# Nanobody mutants against a HicB family antitoxin

The target is a bacterial HicB family antitoxin from a type II toxin-antitoxin system.

Target sequence: MTTKSRPKSLRLTAEVWKEGSMYTAYCRELDLASCGRTIEEAWNNLREVFQIFLKETSQKGTLKELLAEAGLMDQGDRIGRPEHFIGHLELPLPS

Starting nanobody (VHH), numbered sequentially along the chain: EVQLVESGGGLVQAGGSLRLSCVASGITELLRNVAWYRQPPGNERDWVATILRYMTGYADSVKGRFTVSRDNAKNTLYLQMNSLEPEDTATYYCWDYKHGIWGQGTLVTVSS

Structure prediction before any mutation:
């Protein structure tokens, strides 16, 4: 019995922060960034940056190598960092 | 050690131009996403412009006067500053998103 492979998705992380009047969105795994005047704009621009990156690297034949170098692995229905957990720690500063 | 080195600052009269450079040392990979900031005397560091792999952005105060660019063969980022005003007086820094590091800064002084 043959199973048809499903389209895979790419799971990435992004940070968004504000400096001055601009928001920056940054994906460390692929070293890709965007900016915008709102969080939503920066986020949507980052999504477009990902689409451009995927198209460009696929056309060059470099996509699989770049994903592997970033530690993004096939995990079934998605490609992403295995066992990747994100959180915040809050620690008191010394007096 | 990875370091960023800004250069090209100096004293210029209002209306003049300067071109700043940002070069990474201690690495051979391209600087893909870099921001320019400036710190006026006695003030906090302000965002000026961002040159990213697929887009650029400018603070309203410099839009139309400043232009970012890059030379990938030299792994060098530039900030072209035209129509300089005394309010542009500051130490200018580049910041690399990937390594999270600042350069040492280059001083720009614009006199009336």

All structures and binding changes here are computed predictions, not measurements.

## p.Tyr54Asp and p.Lys98Tyr

Each mutant is made from the current lead, at first the starting nanobody. Its Tyr54, in CDR2, rests against target Leu32 and the helix residues Val49, Ile52, Phe53 and Glu56, and hydrogen-bonds to Glu56. Its Lys98, in CDR3, touches target Asp31 and makes a backbone hydrogen bond to Arg28.

The pair is flagged as far looser in predicted binding than the current lead, and is dropped. No reliable binding mode emerges. A charge beside a largely hydrophobic patch could be costly, but either mutation may be responsible.

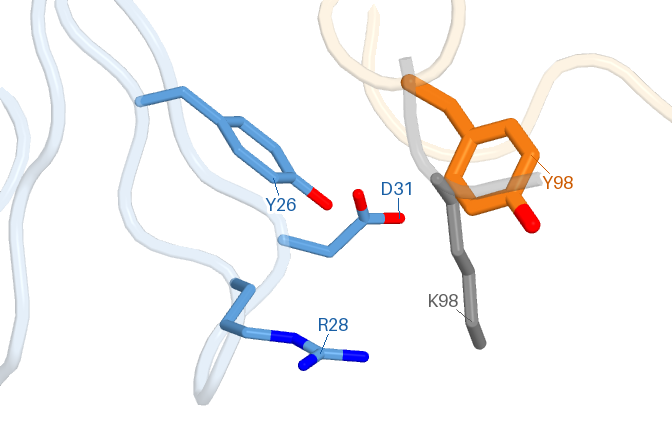
The p.Lys98Tyr site, with the old side chain in gray, the new one in orange, and target Tyr26, Arg28 and Asp31 in blue. In every panel, a dashed line is a polar contact in that particular model; the description keeps to bonds found in a majority of the models.

## p.Met55Leu and p.Lys98Trp

Met55, in CDR2, lies against target Ser34, Cys35 and Asn45, while binder Lys98 meets the target loop at Arg28.

For this pair, predicted binding is much lower, and neither mutation is kept. The nanobody cannot be placed with confidence. Both mutations replace a flexible, unbranched chain with a shape that may be harder to fit.

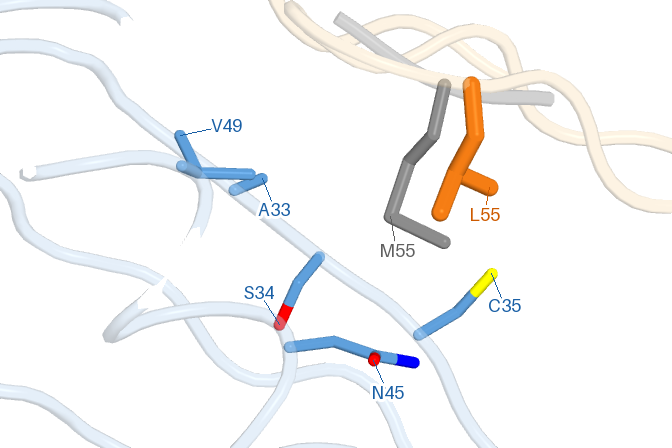
The p.Met55Leu site near target Ser34, Cys35 and Asn45, laid onto the earlier design's pose.

## p.Met55His

Binder Met55, which reaches both the target strand at Ser34 and Cys35 and the helix at Asn45, now changes alone.

Predicted affinity is sharply diminished, so methionine stays. The complex is too uncertain to show new contacts. A rigid, polar ring probably cannot follow this surface as a pliable thioether chain does.

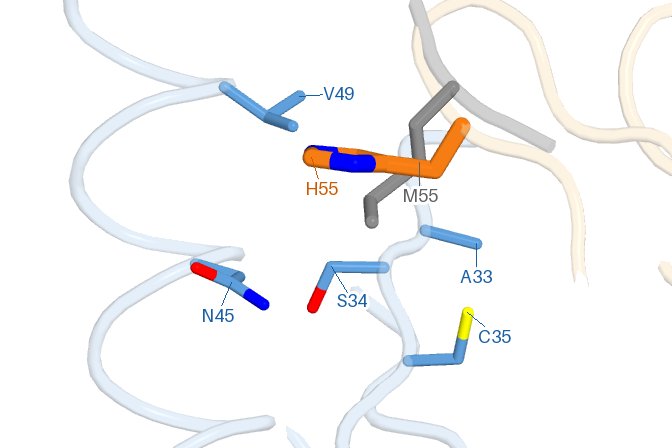
The p.Met55His site with target Ala33, Ser34, Cys35, Asn45 and Val49.

## p.Tyr97Ala

Tyr97, in CDR3, covers target Trp17, Thr24, Tyr26 and Ala33. Alanine cuts it back to a methyl group.

In the prediction, this seems to hurt binding badly, and it is set aside. No dependable pose is found. A methyl is probably too short to reach the target's two aromatic rings.

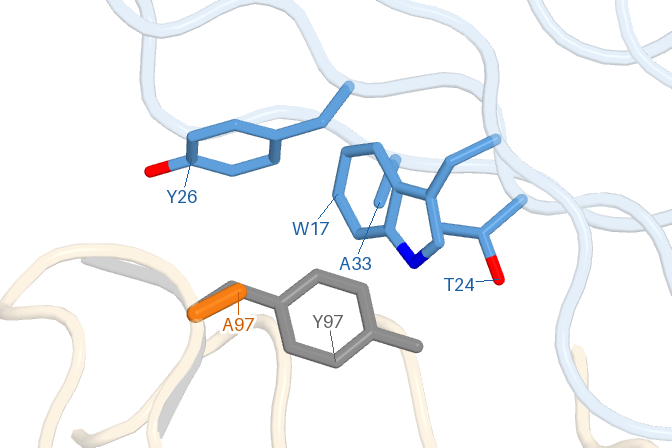
The p.Tyr97Ala site near target Trp17 and Tyr26, overlaid on the earlier design's pose.

## p.Tyr97Ile

The same binder tyrosine, lying over target Trp17, Thr24, Tyr26 and Ala33, becomes a branched aliphatic residue.

This mutant is flagged as probably tighter in the prediction, and it becomes the current lead. Ile97 keeps target Trp17 and Tyr26 and gives up Thr24 and Ala33. Elsewhere, binder Leu52 gains target Cys35, while binder Tyr54 stops packing against Glu56 but retains the hydrogen bond. Read alongside alanine, the result suggests that position 97 needs hydrophobic bulk against the target's rings, though not a ring of its own.

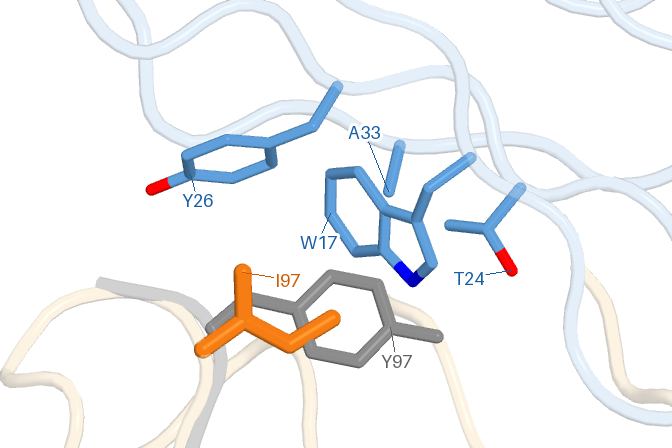
The p.Tyr97Ile site with target Trp17, Thr24, Tyr26 and Ala33.

## p.Thr50His and p.Leu52Ile

Both positions are in CDR2. In the current lead, Thr50 hydrogen-bonds to target Glu19, and Leu52 lies along the target strand at Ala33, Ser34 and Cys35.

For these mutations, computed binding is far lower, and both are dropped. No clear pose results. Histidine may be too large, or isoleucine's branch near the backbone may sit poorly on the strand.

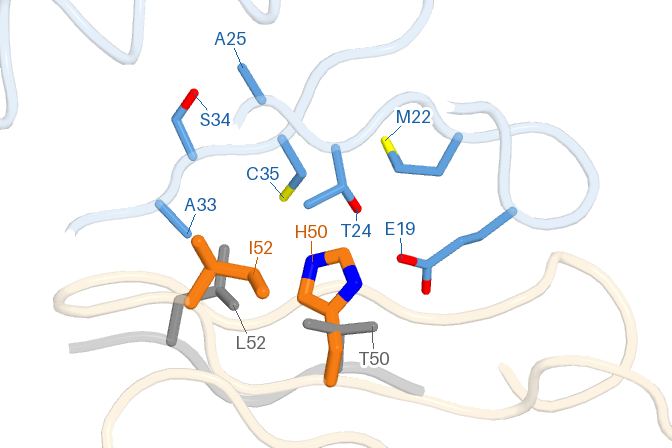
The p.Thr50His and p.Leu52Ile sites near target Glu19 and Ala33 to Cys35, on the earlier design's pose.

## p.Leu52Ser and p.Lys98Arg

Binder Leu52 covers target Ala33 to Cys35. Binder Lys98 touches target Asp31 and bonds through its backbone to Arg28.

Modelled affinity is greatly diminished, so the current lead stands. The mutant has no trustworthy placement. Serine removes nonpolar surface from the strand contact, a plausible cost, but arginine cannot be cleared just because it keeps the positive charge.

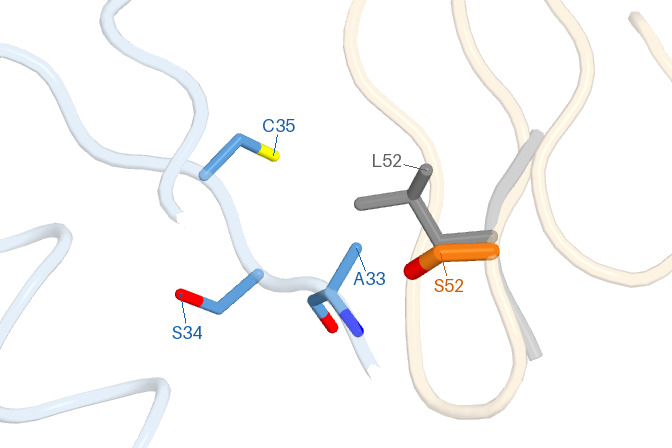
The p.Leu52Ser site beside target Ala33, Ser34 and Cys35, on the earlier design's pose.

## p.Tyr54Asp

Binder Tyr54 now changes alone. It contacts target Leu32, Val49, Ile52 and Phe53 and hydrogen-bonds to Glu56.

The mutation seems to hurt predicted binding severely and is not kept. No convincing complex forms, even with binder Lys98 intact. Aspartate probably leaves the hydrophobic patch uncovered while bringing a like charge toward target Glu56.

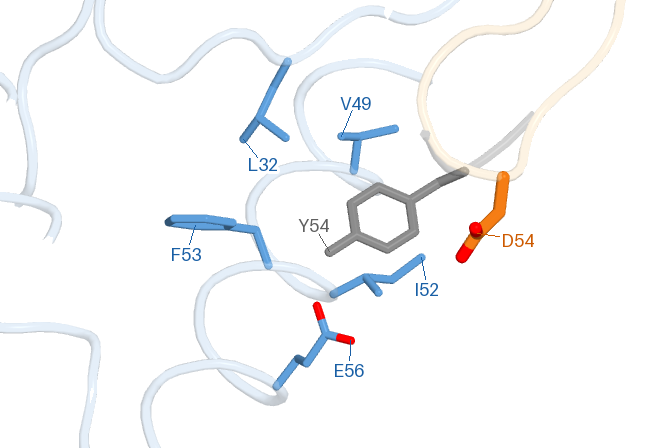
The p.Tyr54Asp site near target Val49, Ile52, Phe53 and Glu56, on the earlier design's pose.

## p.Leu52Met and p.Arg53Leu

In CDR2, Leu52 rests on target Ala33 to Cys35. Its neighbor Arg53 leans on target Phe53 and forms a salt bridge with Glu56.

The pair is predicted to bind more tightly, and both mutations join Ile97 in the current lead. Met52 holds the same strand contacts, and Leu53 keeps target Phe53 without the salt bridge. Arg32, in CDR1, gains hydrogen bonds to the backbone of target Leu30 and Asp31. Binder Tyr54 regains packing against target Glu56 and loses Leu32.

The salt bridge thus appears dispensable. The gain may come from a better nonpolar fit or from the new CDR1 bonds, and neither mutation can be credited alone.

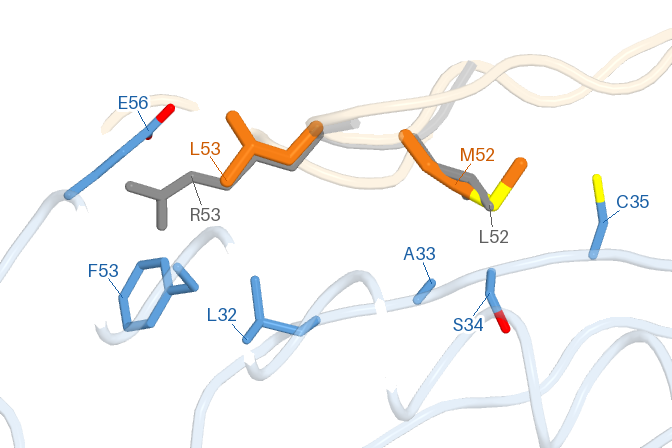
The p.Leu52Met and p.Arg53Leu sites with target Leu32 to Cys35, Phe53 and Glu56.

## p.Tyr54Asn and p.Met55Ser

Binder Tyr54 sits on target Val49, Ile52, Phe53 and Glu56, and binder Met55 on target Ser34, Cys35 and Asn45.

For this pair, expected binding is much lower, and both are discarded. The pose is unresolved. Two small polar residues probably strip away much of CDR2's packing against the helix and strand.

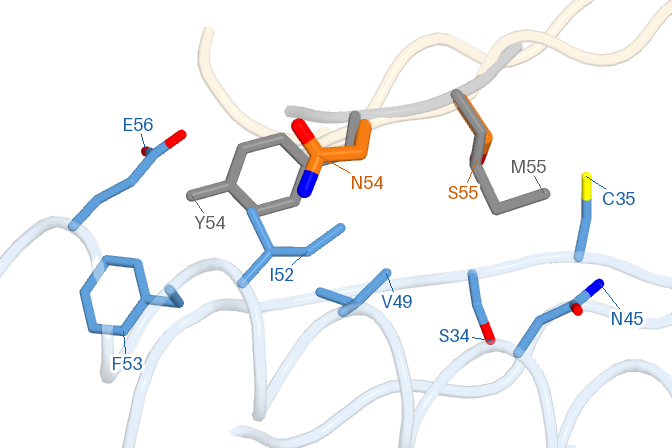
The p.Tyr54Asn and p.Met55Ser sites near target Cys35, Asn45, Val49 and Phe53, on the earlier design's pose.

## p.Arg32Tyr and p.Tyr54Phe

Binder Arg32 bonds to the backbone of target Leu30 and Asp31 and touches Asp31 and Phe53. Binder Tyr54 covers the target helix and hydrogen-bonds to Glu56.

Predicted affinity is diminished, and the current lead is unchanged. Tyr32 only grazes target Asp31. Phe54 keeps target Val49 and Ile52 but loses Phe53 and Glu56. Hydrogen bonds disappear at both sites, so the loss of either the guanidinium or the hydroxyl could explain the decline.

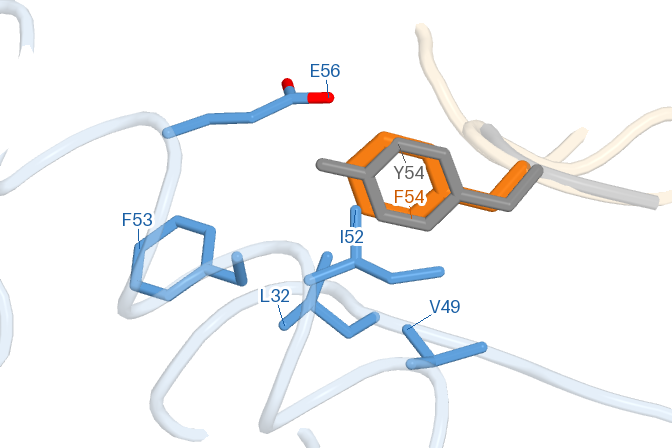
The p.Tyr54Phe site with target Leu32, Val49, Ile52, Phe53 and Glu56.

## p.Thr50Gly and p.Leu53Gly

Binder Thr50 by now only brushes target Glu19, while binder Leu53 rests against target Phe53. Both lose their side chains.

The pair seems to hurt modelled binding and is not carried forward. Gly50 makes no lasting contact, and Gly53 just skims target Leu32 and Ala33. Binder Arg32 loses its bond to the target Asp31 backbone, while binder Asn33 gains one to the target Ala33 backbone. In the framework, Tyr37 shifts its hydrogen bond to the backbone of target Glu19 and packs against that residue, which Trp47 no longer touches. Lost packing and a floppier CDR2 may outweigh the new contacts.

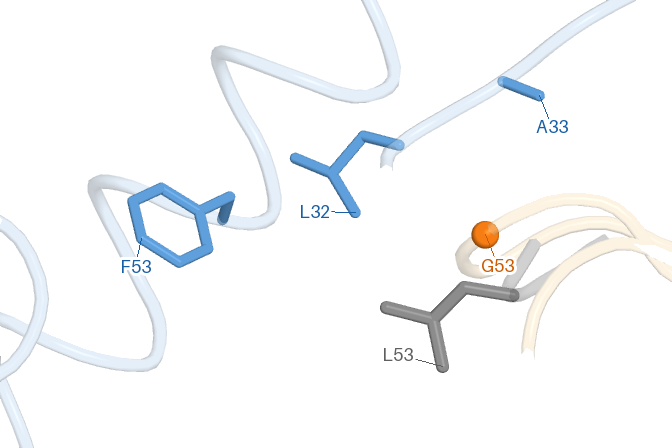
The p.Leu53Gly site with target Leu32, Ala33 and Phe53.

## p.Thr50Ile and p.Tyr54Asn

Binder Thr50 has only a marginal contact with target Glu19, whereas binder Tyr54 spans the target helix from Val49 to Glu56.

This mutant is flagged as far looser in the prediction and is dropped. Its position on the target is uncertain. Asparagine is probably too short and polar to replace the ring, although its effect is not separated from that of Ile50.

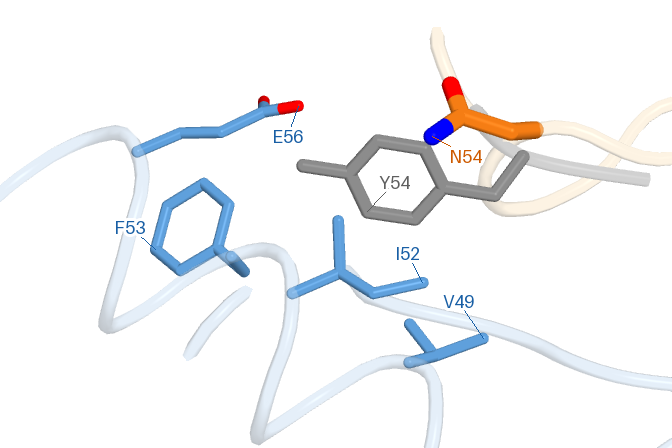
The p.Tyr54Asn site near target Val49, Ile52, Phe53 and Glu56, on the earlier design's pose.

## p.Tyr54Glu and p.Ile97Leu

Binder Tyr54 lies on the target helix and bonds to Glu56. Binder Ile97 sits against target Trp17 and Tyr26.

For this pair, computed binding is far lower, and neither is kept. There is no reliable structure to inspect. Glutamate may share aspartate's trouble near target Glu56, which leaves the effect of Leu97 unknown.

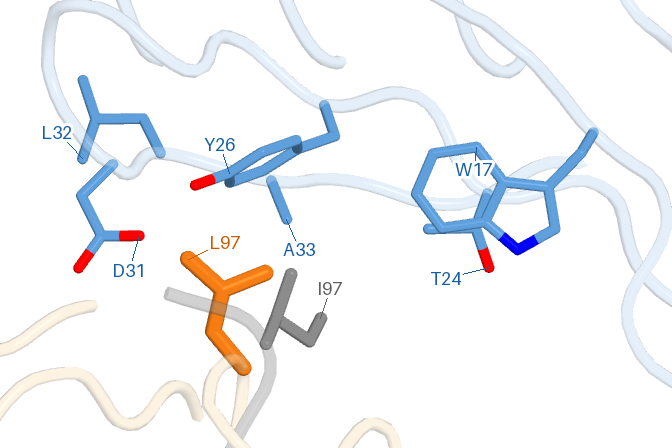
The p.Ile97Leu site with target Trp17, Thr24, Tyr26 and Asp31 to Ala33.

## p.Tyr54Phe and p.Ile97Trp

Binder Tyr54, bonded to target Glu56, loses its hydroxyl. Binder Ile97, against target Trp17 and Tyr26, becomes a large double ring.

Predicted affinity is heavily diminished, so the current lead stays. No credible pose appears. Phe54 still allows one when paired with Tyr32, which suggests, without proving it, that Trp97 crowds the target's aromatic residues.

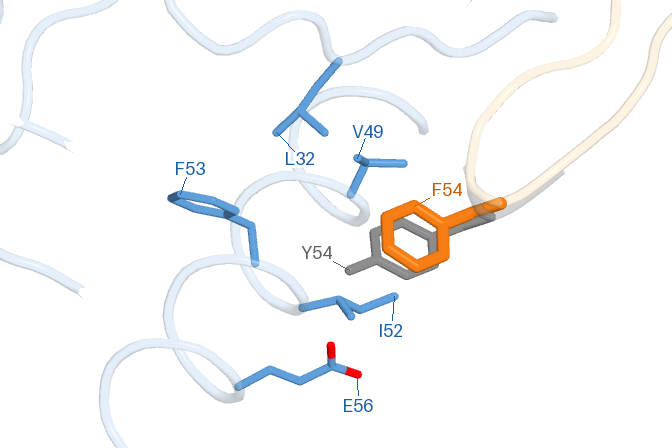
The p.Tyr54Phe site beside target Leu32, Val49, Ile52, Phe53 and Glu56.

## p.Leu53Ile and p.Ile97Tyr

Binder Leu53, which touches target Phe53, becomes its isomer. Binder Ile97, on target Trp17 and Tyr26, returns to tyrosine.

Together they seem to hurt predicted binding, and both are set aside. Ile53 has no consistent contact with the target. Tyr97 covers target Trp17, Thr24, Tyr26 and Ala33, hydrogen-bonds to Glu19 and makes a backbone bond to Arg28. Losing the Phe53 contact may contribute. The result also agrees with the earlier preference for Ile97, which the contacts alone do not explain.

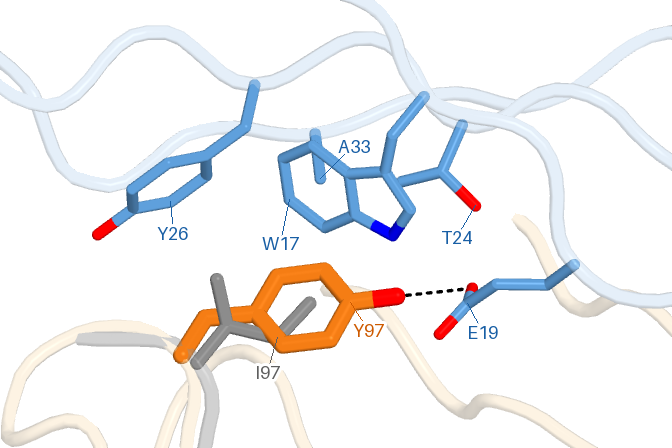
The p.Ile97Tyr site with target Trp17, Glu19, Thr24, Tyr26 and Ala33.

## p.Tyr54Lys

Binder Tyr54, on target Val49, Ile52, Phe53 and Glu56, becomes a positively charged residue that could in principle pair with the glutamate.

The mutant is predicted to bind far more loosely and is dropped. No settled binding mode is found. Since aspartate also fares badly, the position probably depends on aromatic packing that neither charge can replace.

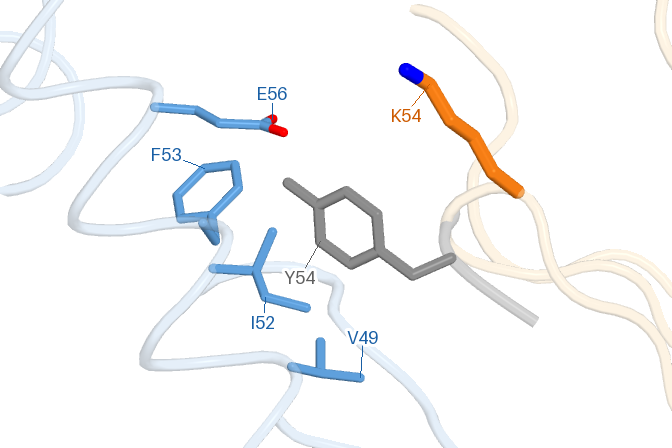
The p.Tyr54Lys site near target Val49, Ile52, Phe53 and Glu56, on the earlier design's pose.

## p.Gly57Leu

Gly57, in CDR2, makes only glancing contact with target Cys35. Leucine adds a hydrophobic side chain there.

For p.Gly57Leu, expected binding is much lower, and glycine stays. The complex cannot be modelled with confidence. There may be no room for leucine, or the loop may need a backbone shape that favors glycine.

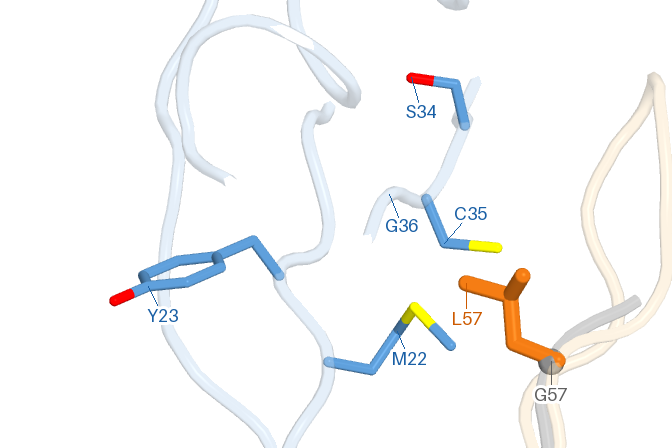
The p.Gly57Leu site near target Met22, Tyr23 and Ser34 to Gly36, on the earlier design's pose.

## The design with p.Leu52Met, p.Arg53Leu and p.Tyr97Ile

The best design overall carries these three mutations. It is predicted to bind better than the starting nanobody, with moderate confidence in the modelled interface.

Final sequence: EVQLVESGGGLVQAGGSLRLSCVASGITELLRNVAWYRQPPGNERDWVATIMLYMTGYADSVKGRFTVSRDNAKNTLYLQMNSLEPEDTATYYCWDIKHGIWGQGTLVTVSS

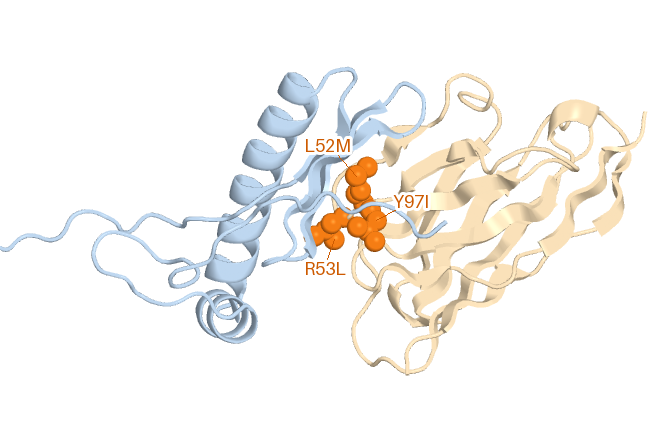
The whole final complex, with the target in pale blue, the binder in pale orange and the side chains that differ from the start as orange spheres.

## What this target wants from a binder

The predictions favor a largely hydrophobic CDR2. Tyr54 covers target Val49, Ile52 and Phe53 and hydrogen-bonds to Glu56, and every mutant that replaces it fares worse. Flexible methionines at binder positions 52 and 55 follow the target strand around Ser34 and Cys35, while Leu53 meets target Phe53. In CDR3, they favor a medium-sized hydrophobic residue, Ile97, against target Trp17 and Tyr26, with binder Trp95 also touching Trp17.

Polar contacts flank this packing. Binder Arg32, Asn33 and Lys98 hydrogen-bond to the target stretch from Arg28 to Asp31. In the framework, Tyr37 bonds to target Glu19, and Trp47 rests on Glu19 and Met22.

Single mutations argue against aspartate or lysine at binder position 54, histidine at 55, leucine at 57 and alanine at 97. Changes to binder Arg32, Thr50 and Lys98 appear only in pairs predicted to bind less well, so keeping those residues is the cautious choice, on weaker evidence.